# Reshaping a helical minibinder against an Abi family protein

The starting design was an 88-residue minibinder that laid two helices along a largely helical surface of an Abi family protein from Eubacteriales. All structures and outcomes described here came from computation, and none was measured in an experiment.

Target sequence, possibly a single domain: MVEVKEEKTFDEQIDILKSRGLIINDKEDAKFVLSNVNYYRFTAYLLSFKNDDGSYKEGTTFEEVYDIYRFNKEFRILLTDLLGSIEIAFRA

Starting binder: SNKEWIKKLKEKAQELKARLKSFIASRRARREELEEEEEEEEDDEGDERRRRLRRQREALEELERDIEPYYGEKLEVLDELIRILEEA

Predicted structure:
């Protein structure tokens, strides 16, 4: 029987973030968010809060970083849709 | 009709402008809340907590600094493009 190498679960990802000092006020919400985003892309936003030793600055919360991440992602999608509509109109 | 299409483009642009303005206002309000919490720490035991809140606020300001100018500039370009279509 061949053992399959384990990918990190969302619970494990949360534990890692918390061990680095990230405040997570609602674990179930954070798990839902992580299931719907790319972990590494989201953690790129967290780079602004990292100390040289790899821990997060005190007071950093998952929820606030996600709000900023979510706005940027959603706004870029809407901008792209509008620009595409304008491009089509120019070619007509 | 062409006028209906232009109107829809303008409405979408207006919705994006309102969404950006609302987001920026909410982020400013949140940073003001952190600033108020910093001011509530008055004694020596509160100095560490005050420094932590300040660092959090400064990190948020850094992350958010470019959002409004970046998207605002793009919306101005989209407004200009829509204006050109309308006059064509």
């Amino acid at each position: 029987m061949v053992e399959v190498k384990e990918e990190k679960t969302f619970d494990e990802q949360i534990d890692i973030l918390k061990s680095r000092g990230l405040i997570i006020n609602d674990k179930e919400d954070a798990k839902f968010v992580l299931s719907n985003v790319n972990y590494y892309r989201f953690t790129a936003y967290l780079l602004s809060f990292k100390n040289d030793d790899g821990s997060y600055k005190e007071g950093t919360t998952f929820e606030e970083v996600y709000d900023i991440y979510r706005f940027n992602k959603e706004f870029r999608i809407l901008l792209t849709d509008l620009l595409g509509s304008i491009e089509i109109a120019f070619r007509a | 009709s062409n006028k209906e299409w232009i109107k829809k483009l303008k409405e979408k642009a207006q919705e994006l402008k309102a969404r950006l303005k609302s987001f920026i206002a909410s982020r400013r309000a949140r940073r003001e809340e952190l600033e108020e919490e910093e001011e509530e720490e008055e004694d020596d035991e509160g100095d560490e907590r005050r420094r932590r809140l300040r660092r959090q606020r400064e990190a948020l300001e850094e992350l958010e600094r470019d959002i409004e100018p970046y998207y605002g500039e793009k919306l101005e370009v989209l407004d200009e493009l829509i204006r050109i279509l309308e006059e064509a």

On the binder's first helix, W5, L9, L16, L20 and F23 followed a hydrophobic stripe running from target A89 to I68. The second helix ran back alongside, placing Y71 against target F75 and N72, and L81 and L85 against target F90. Binder R27 and R30 formed salt bridges with target E64.

Each trial altered the parent sequence, meaning the best design up to that point.

## Trial 1

R28→K, R52→S and L85→V were predicted to be harmless but no better, so the parent sequence stayed. Binder position 28 had no steady target contact with either side chain, and S52 only grazed target I23. The smaller V85 still met target A89 and F90, suggesting some latitude in size there.

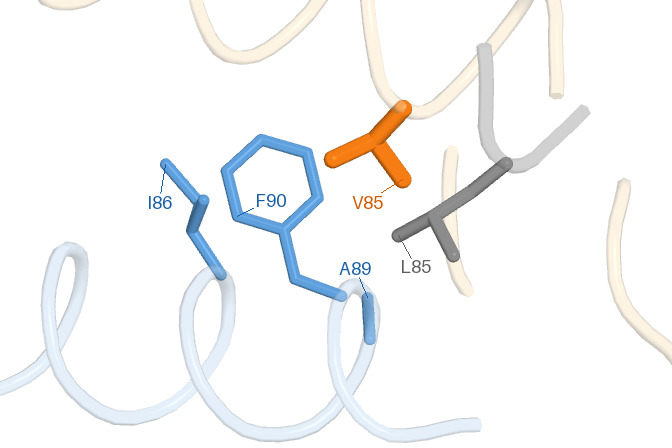
L85→V beside target I86, A89 and F90, with the old side chain gray, the new one orange and target residues blue. In every panel, a dashed line is a polar contact in that particular model; the description keeps to bonds found in a majority of the models.

## Trial 2

With R30→D, Y71→W and I82→P, the design ranked far lower. It could not be placed reliably on the target, leaving only general chemistry as a guide. Proline probably disturbed the second helix where isoleucine had met target I86, and aspartate reversed a charge that had paired with target E64.

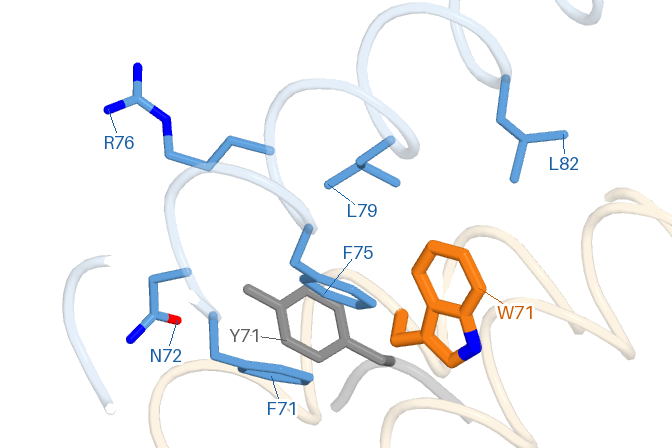
Y71→W with target F71, N72, F75 and L79.

## Trial 3

The calculation disfavored R30→K, L81→Y and L85→V. Binder K30 kept its positive charge but lost the salt bridge to target E64. Y81 traded target F90 for L83, and V85 no longer reached target A89. Either the missing charge pair or the rearranged packing could have been responsible.

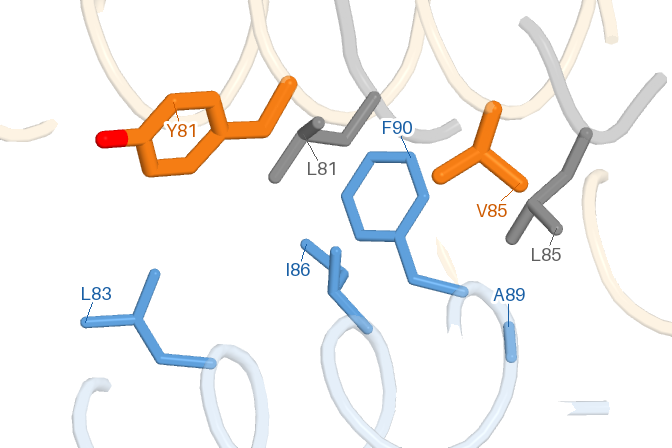
L81→Y and L85→V near target L83, I86, A89 and F90.

## Trial 4

W5→F, F23→V and Q56→K were expected to reduce affinity sharply, and no dependable binding arrangement emerged. In the parent sequence, W5 had covered target I88 and A89, while F23 had covered target I68 and F71. Shrinking both plausibly removed too much hydrophobic surface, although the new lysine may also have mattered.

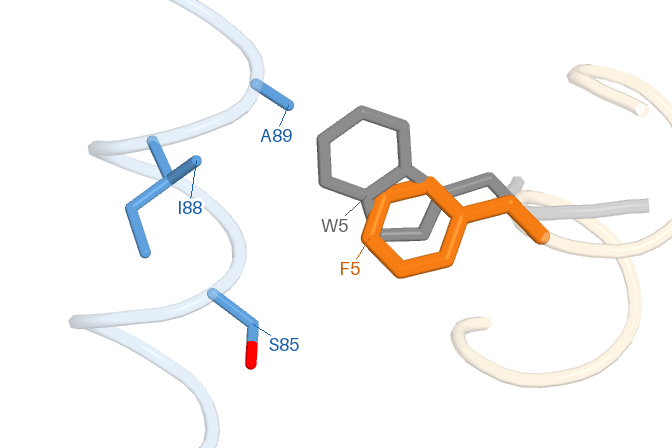
W5→F, overlaid on the earlier design's pose, near target S85, I88 and A89.

## Trial 5

F23→Y, L81→M and I82→L left the ranking essentially unchanged and were not kept. Binder Y23 held on to target F71, exchanging contact with target I68 for a hydrogen bond to D67. M81 and L82 both still rested on target I86, which apparently accepted similar nonpolar side chains.

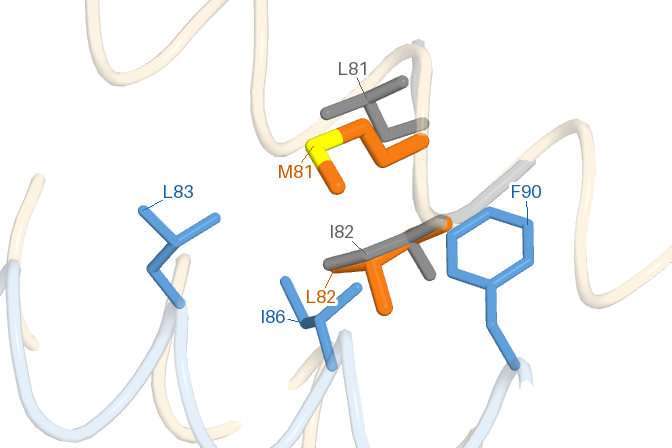
L81→M and I82→L near target L83, I86 and F90, with the old binder overlaid on the new pose.

## Trial 6

Together, R19→I, L60→A and L81→Y were predicted to be harmful. Binder position 19 moved from target F75 and L78 to F71 and E74. The shortened A60 scarcely reached target E64, which also lost its salt bridge to binder R27. Y81 kept leucine's partners this time, so the cost may have lain elsewhere.

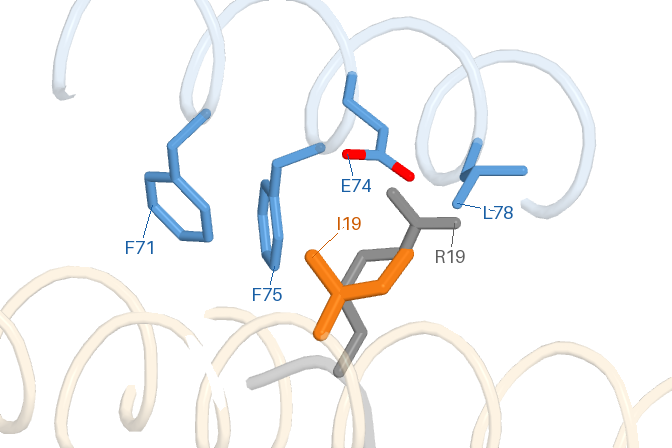
R19→I among target F71, E74, F75 and L78.

## Trial 7

The pair R30→V and Y71→E ranked lower. Binder Y71 had nestled among target F71, F75, R76 and L79 while hydrogen bonding to N72. Glutamate made no lasting contact, probably because a charged group suits this largely nonpolar patch poorly. Both salt bridges to target E64 also disappeared.

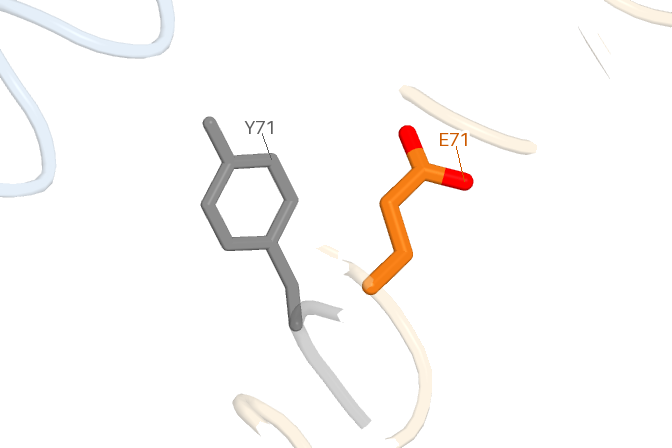
Y71→E with the old binder overlaid on the new pose and no target residue near enough to draw.

## Trial 8

R52→S, A59→W and L78→M were expected to enhance affinity, and all three entered the parent sequence. Binder A59 had touched only target F49. Tryptophan also reached target G59, T60, E64, V65 and I68, and hydrogen bonded to T60.

Filling this space between loop and helix was the likeliest source of the gain, since binder M78 kept the same partners and S52 merely brushed target I23. The trial did not isolate tryptophan's contribution, however.

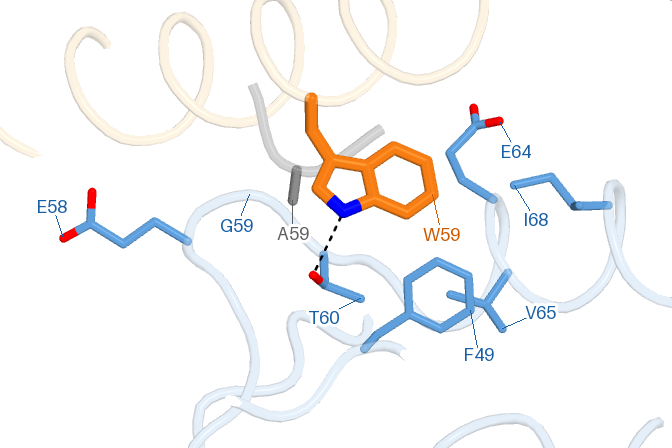
A59→W among target F49, T60, E64, V65 and I68, with the old binder overlaid on the new pose.

## Trial 9

R27→P, R30→A and W59→F were strongly disfavored by the calculation, which found no trustworthy pose. The replacements removed both arginines that had paired with target E64, along with the ring nitrogen available to bond to target T60. Proline, which lacks a backbone NH, may also have kinked the first helix.

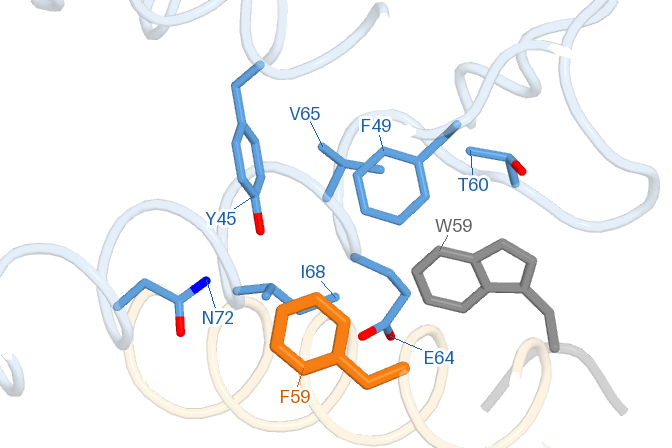
W59→F, overlaid on the earlier design's pose, near target F49, T60, E64 and V65.

## Trial 10

A variant carrying W59→F and Y71→L ranked much lower. Binder F59 retained target F49, G59 and T60, but lost the hydrogen bond and the reach to target E64, V65 and I68. L71 touched only target F71 and F75, without tyrosine's hydrogen bonds to target N72 and R76. Hydrophobicity alone seemed insufficient at one or both sites.

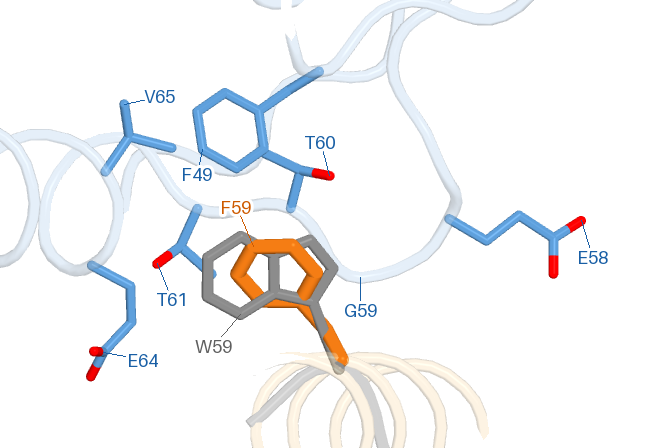
W59→F beside target F49, G59, T60 and V65.

## Trial 11

L9→M, L20→M and R55→E were predicted to be very harmful. The binder shifted, with M9 meeting target L78 and L82 instead of S85 and I86, and M20 losing target F75. Binder E55 also sat near target E58, where repulsion between like charges may have added to the penalty.

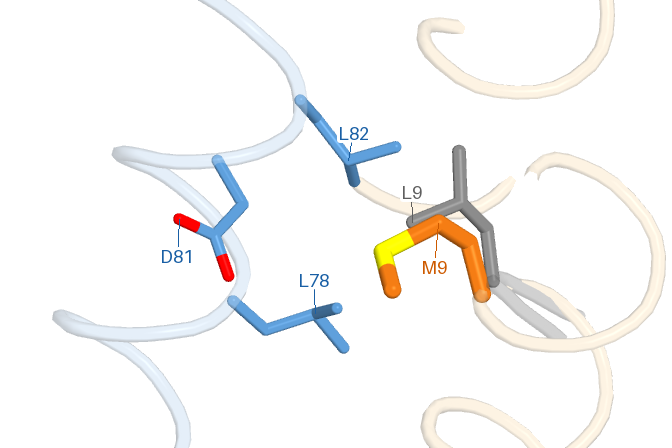
L9→M near target L78, D81 and L82, with the old binder overlaid on the new pose.

## Trial 12

L16→M, R55→Y and Y71→F were expected to reduce affinity. Binder M16 lost target L82, while Y55 gained a hydrogen bond to target E58. Lacking a hydroxyl, binder F71 gave up the hydrogen bonds to target N72 and R76, and it also lost target L79. That suggested a role for tyrosine's polar tip, without proving it.

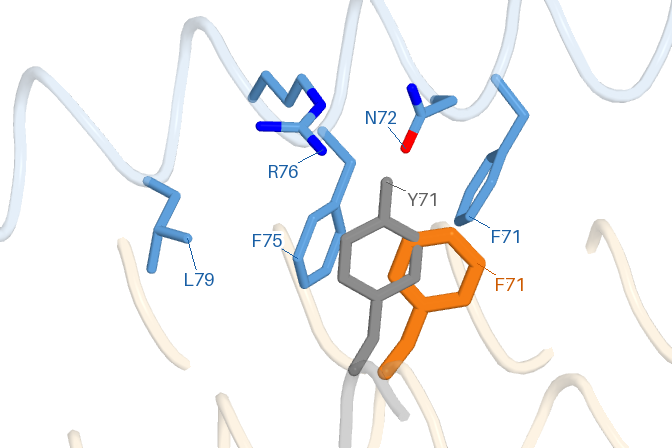
Y71→F against target F71, N72, F75 and R76.

## Trial 13

After L16→F, R19→V and M78→F, the design ranked far lower. Binder L16 had spanned target F75, L78, L79 and L82, whereas phenylalanine met only F75. V19 lost target F75, and F78 moved off target L83 and I86. The rigid rings may have fitted poorly against the target helix.

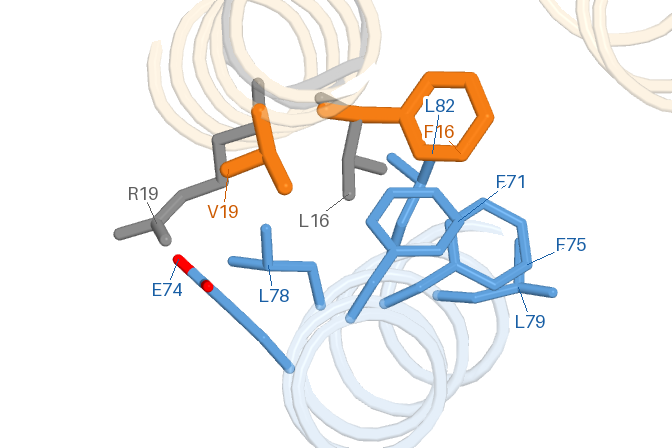
L16→F and R19→V beside target F71, F75, L78 and L82.

## Trial 14

The calculation favored R27→K and M78→A, and both joined the parent sequence. Binder K27 preserved the salt bridges to target E64 and D67 and added packing against E64. A78 only skimmed target L82 and I86, and binder R30 lost its salt bridge. These contacts did not readily explain the gain, though alanine's strong preference for helices might have helped.

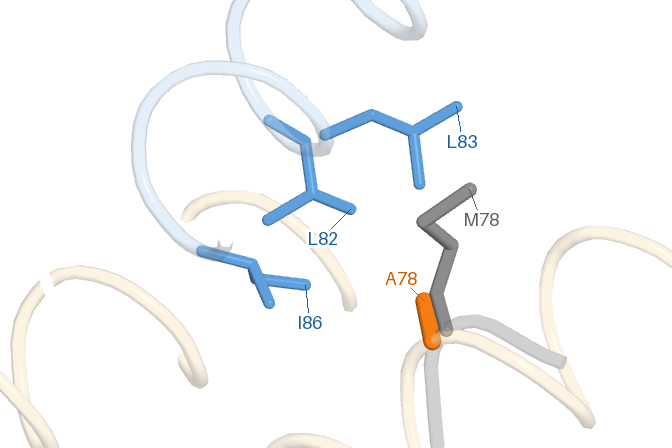
M78→A facing target L82, L83 and I86.

## Trial 15

R19→L, R55→A and Y71→W were predicted to be neutral overall, leaving the parent sequence in place. Binder L19 made only glancing contacts, and A55 gave up a salt bridge to target E58. W71 lay against target F75, R76 and L79 and still hydrogen bonded to target N72. Tryptophan apparently could stand in for tyrosine, offering both a broad ring and a donor.

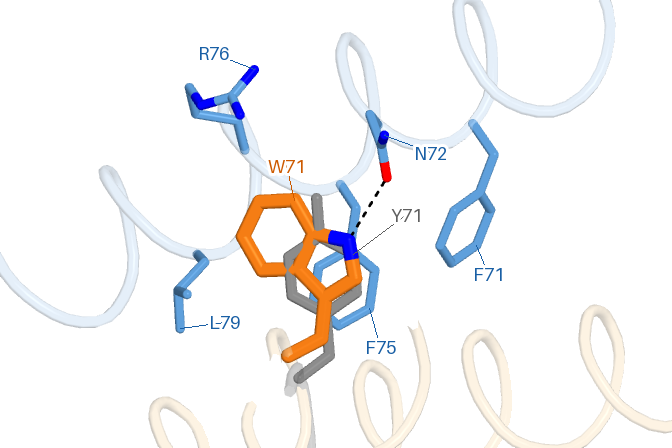
Y71→W among target N72, F75, R76 and L79.

## Trial 16

R19→W, W59→H and Y71→H were expected to reduce affinity greatly. The pose shifted, with binder W19 meeting target D67 and F71 instead of F75 and L78. H59 hydrogen bonded to target E64 but packed only against F49, while H71 retained just target F71. Histidine may have been too small and polar to replace the larger rings.

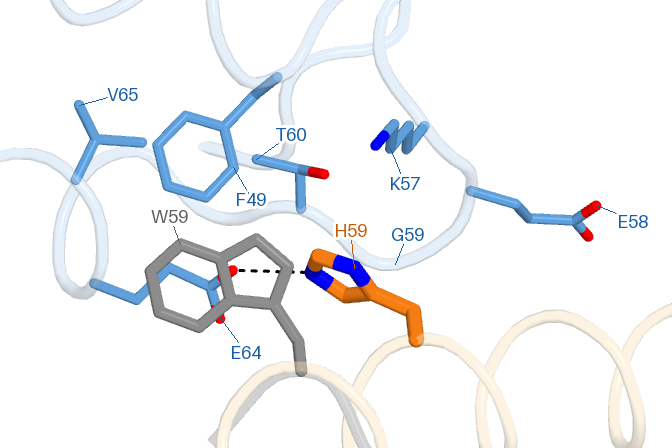
W59→H near target F49, T60, E64 and V65.

## The resulting design

The best design overall came from trial 14. It ranked higher than the start and had a confidently predicted interface, carrying R27→K, R52→S, A59→W and L78→A, the last by way of methionine.

Final binder: SNKEWIKKLKEKAQELKARLKSFIASKRARREELEEEEEEEEDDEGDERRRSLRRQREWLEELERDIEPYYGEKLEVADELIRILEEA

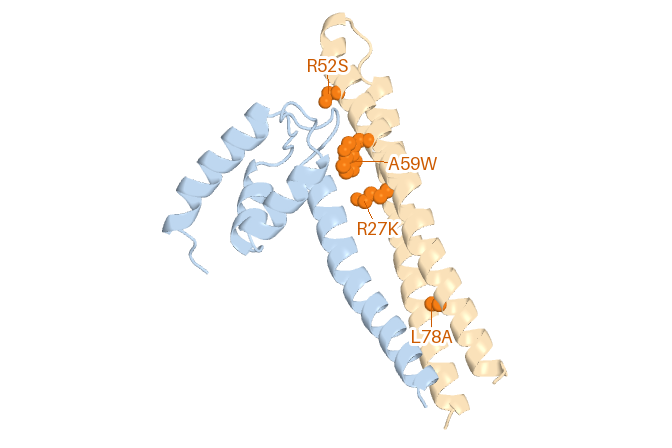
The whole final complex, with the target pale blue, the binder pale orange and side chains that differ from the start as orange spheres.

## What this target wants

Because replacements always came in groups, preferences at single positions remain inferences. The predictions favor large aromatics that can also hydrogen bond at two binder sites: tryptophan at 59, between target F49, T60 and V65, and tyrosine or tryptophan at 71, beside target N72 and F75.

They also favor keeping binder W5, L9, L16, L20 and an aromatic at 23 along the hydrophobic stripe, with aliphatic side chains at 81, 82 and 85 near target I86 and F90. Alanine suffices at binder 78, and a positive charge at 27 complements target E64 and D67.

The disfavored designs suggest avoiding prolines within the binder's helices, smaller replacements for W59 or Y71, bulky rings at 16, 78 and 81, and a negative charge at 55 facing target E58.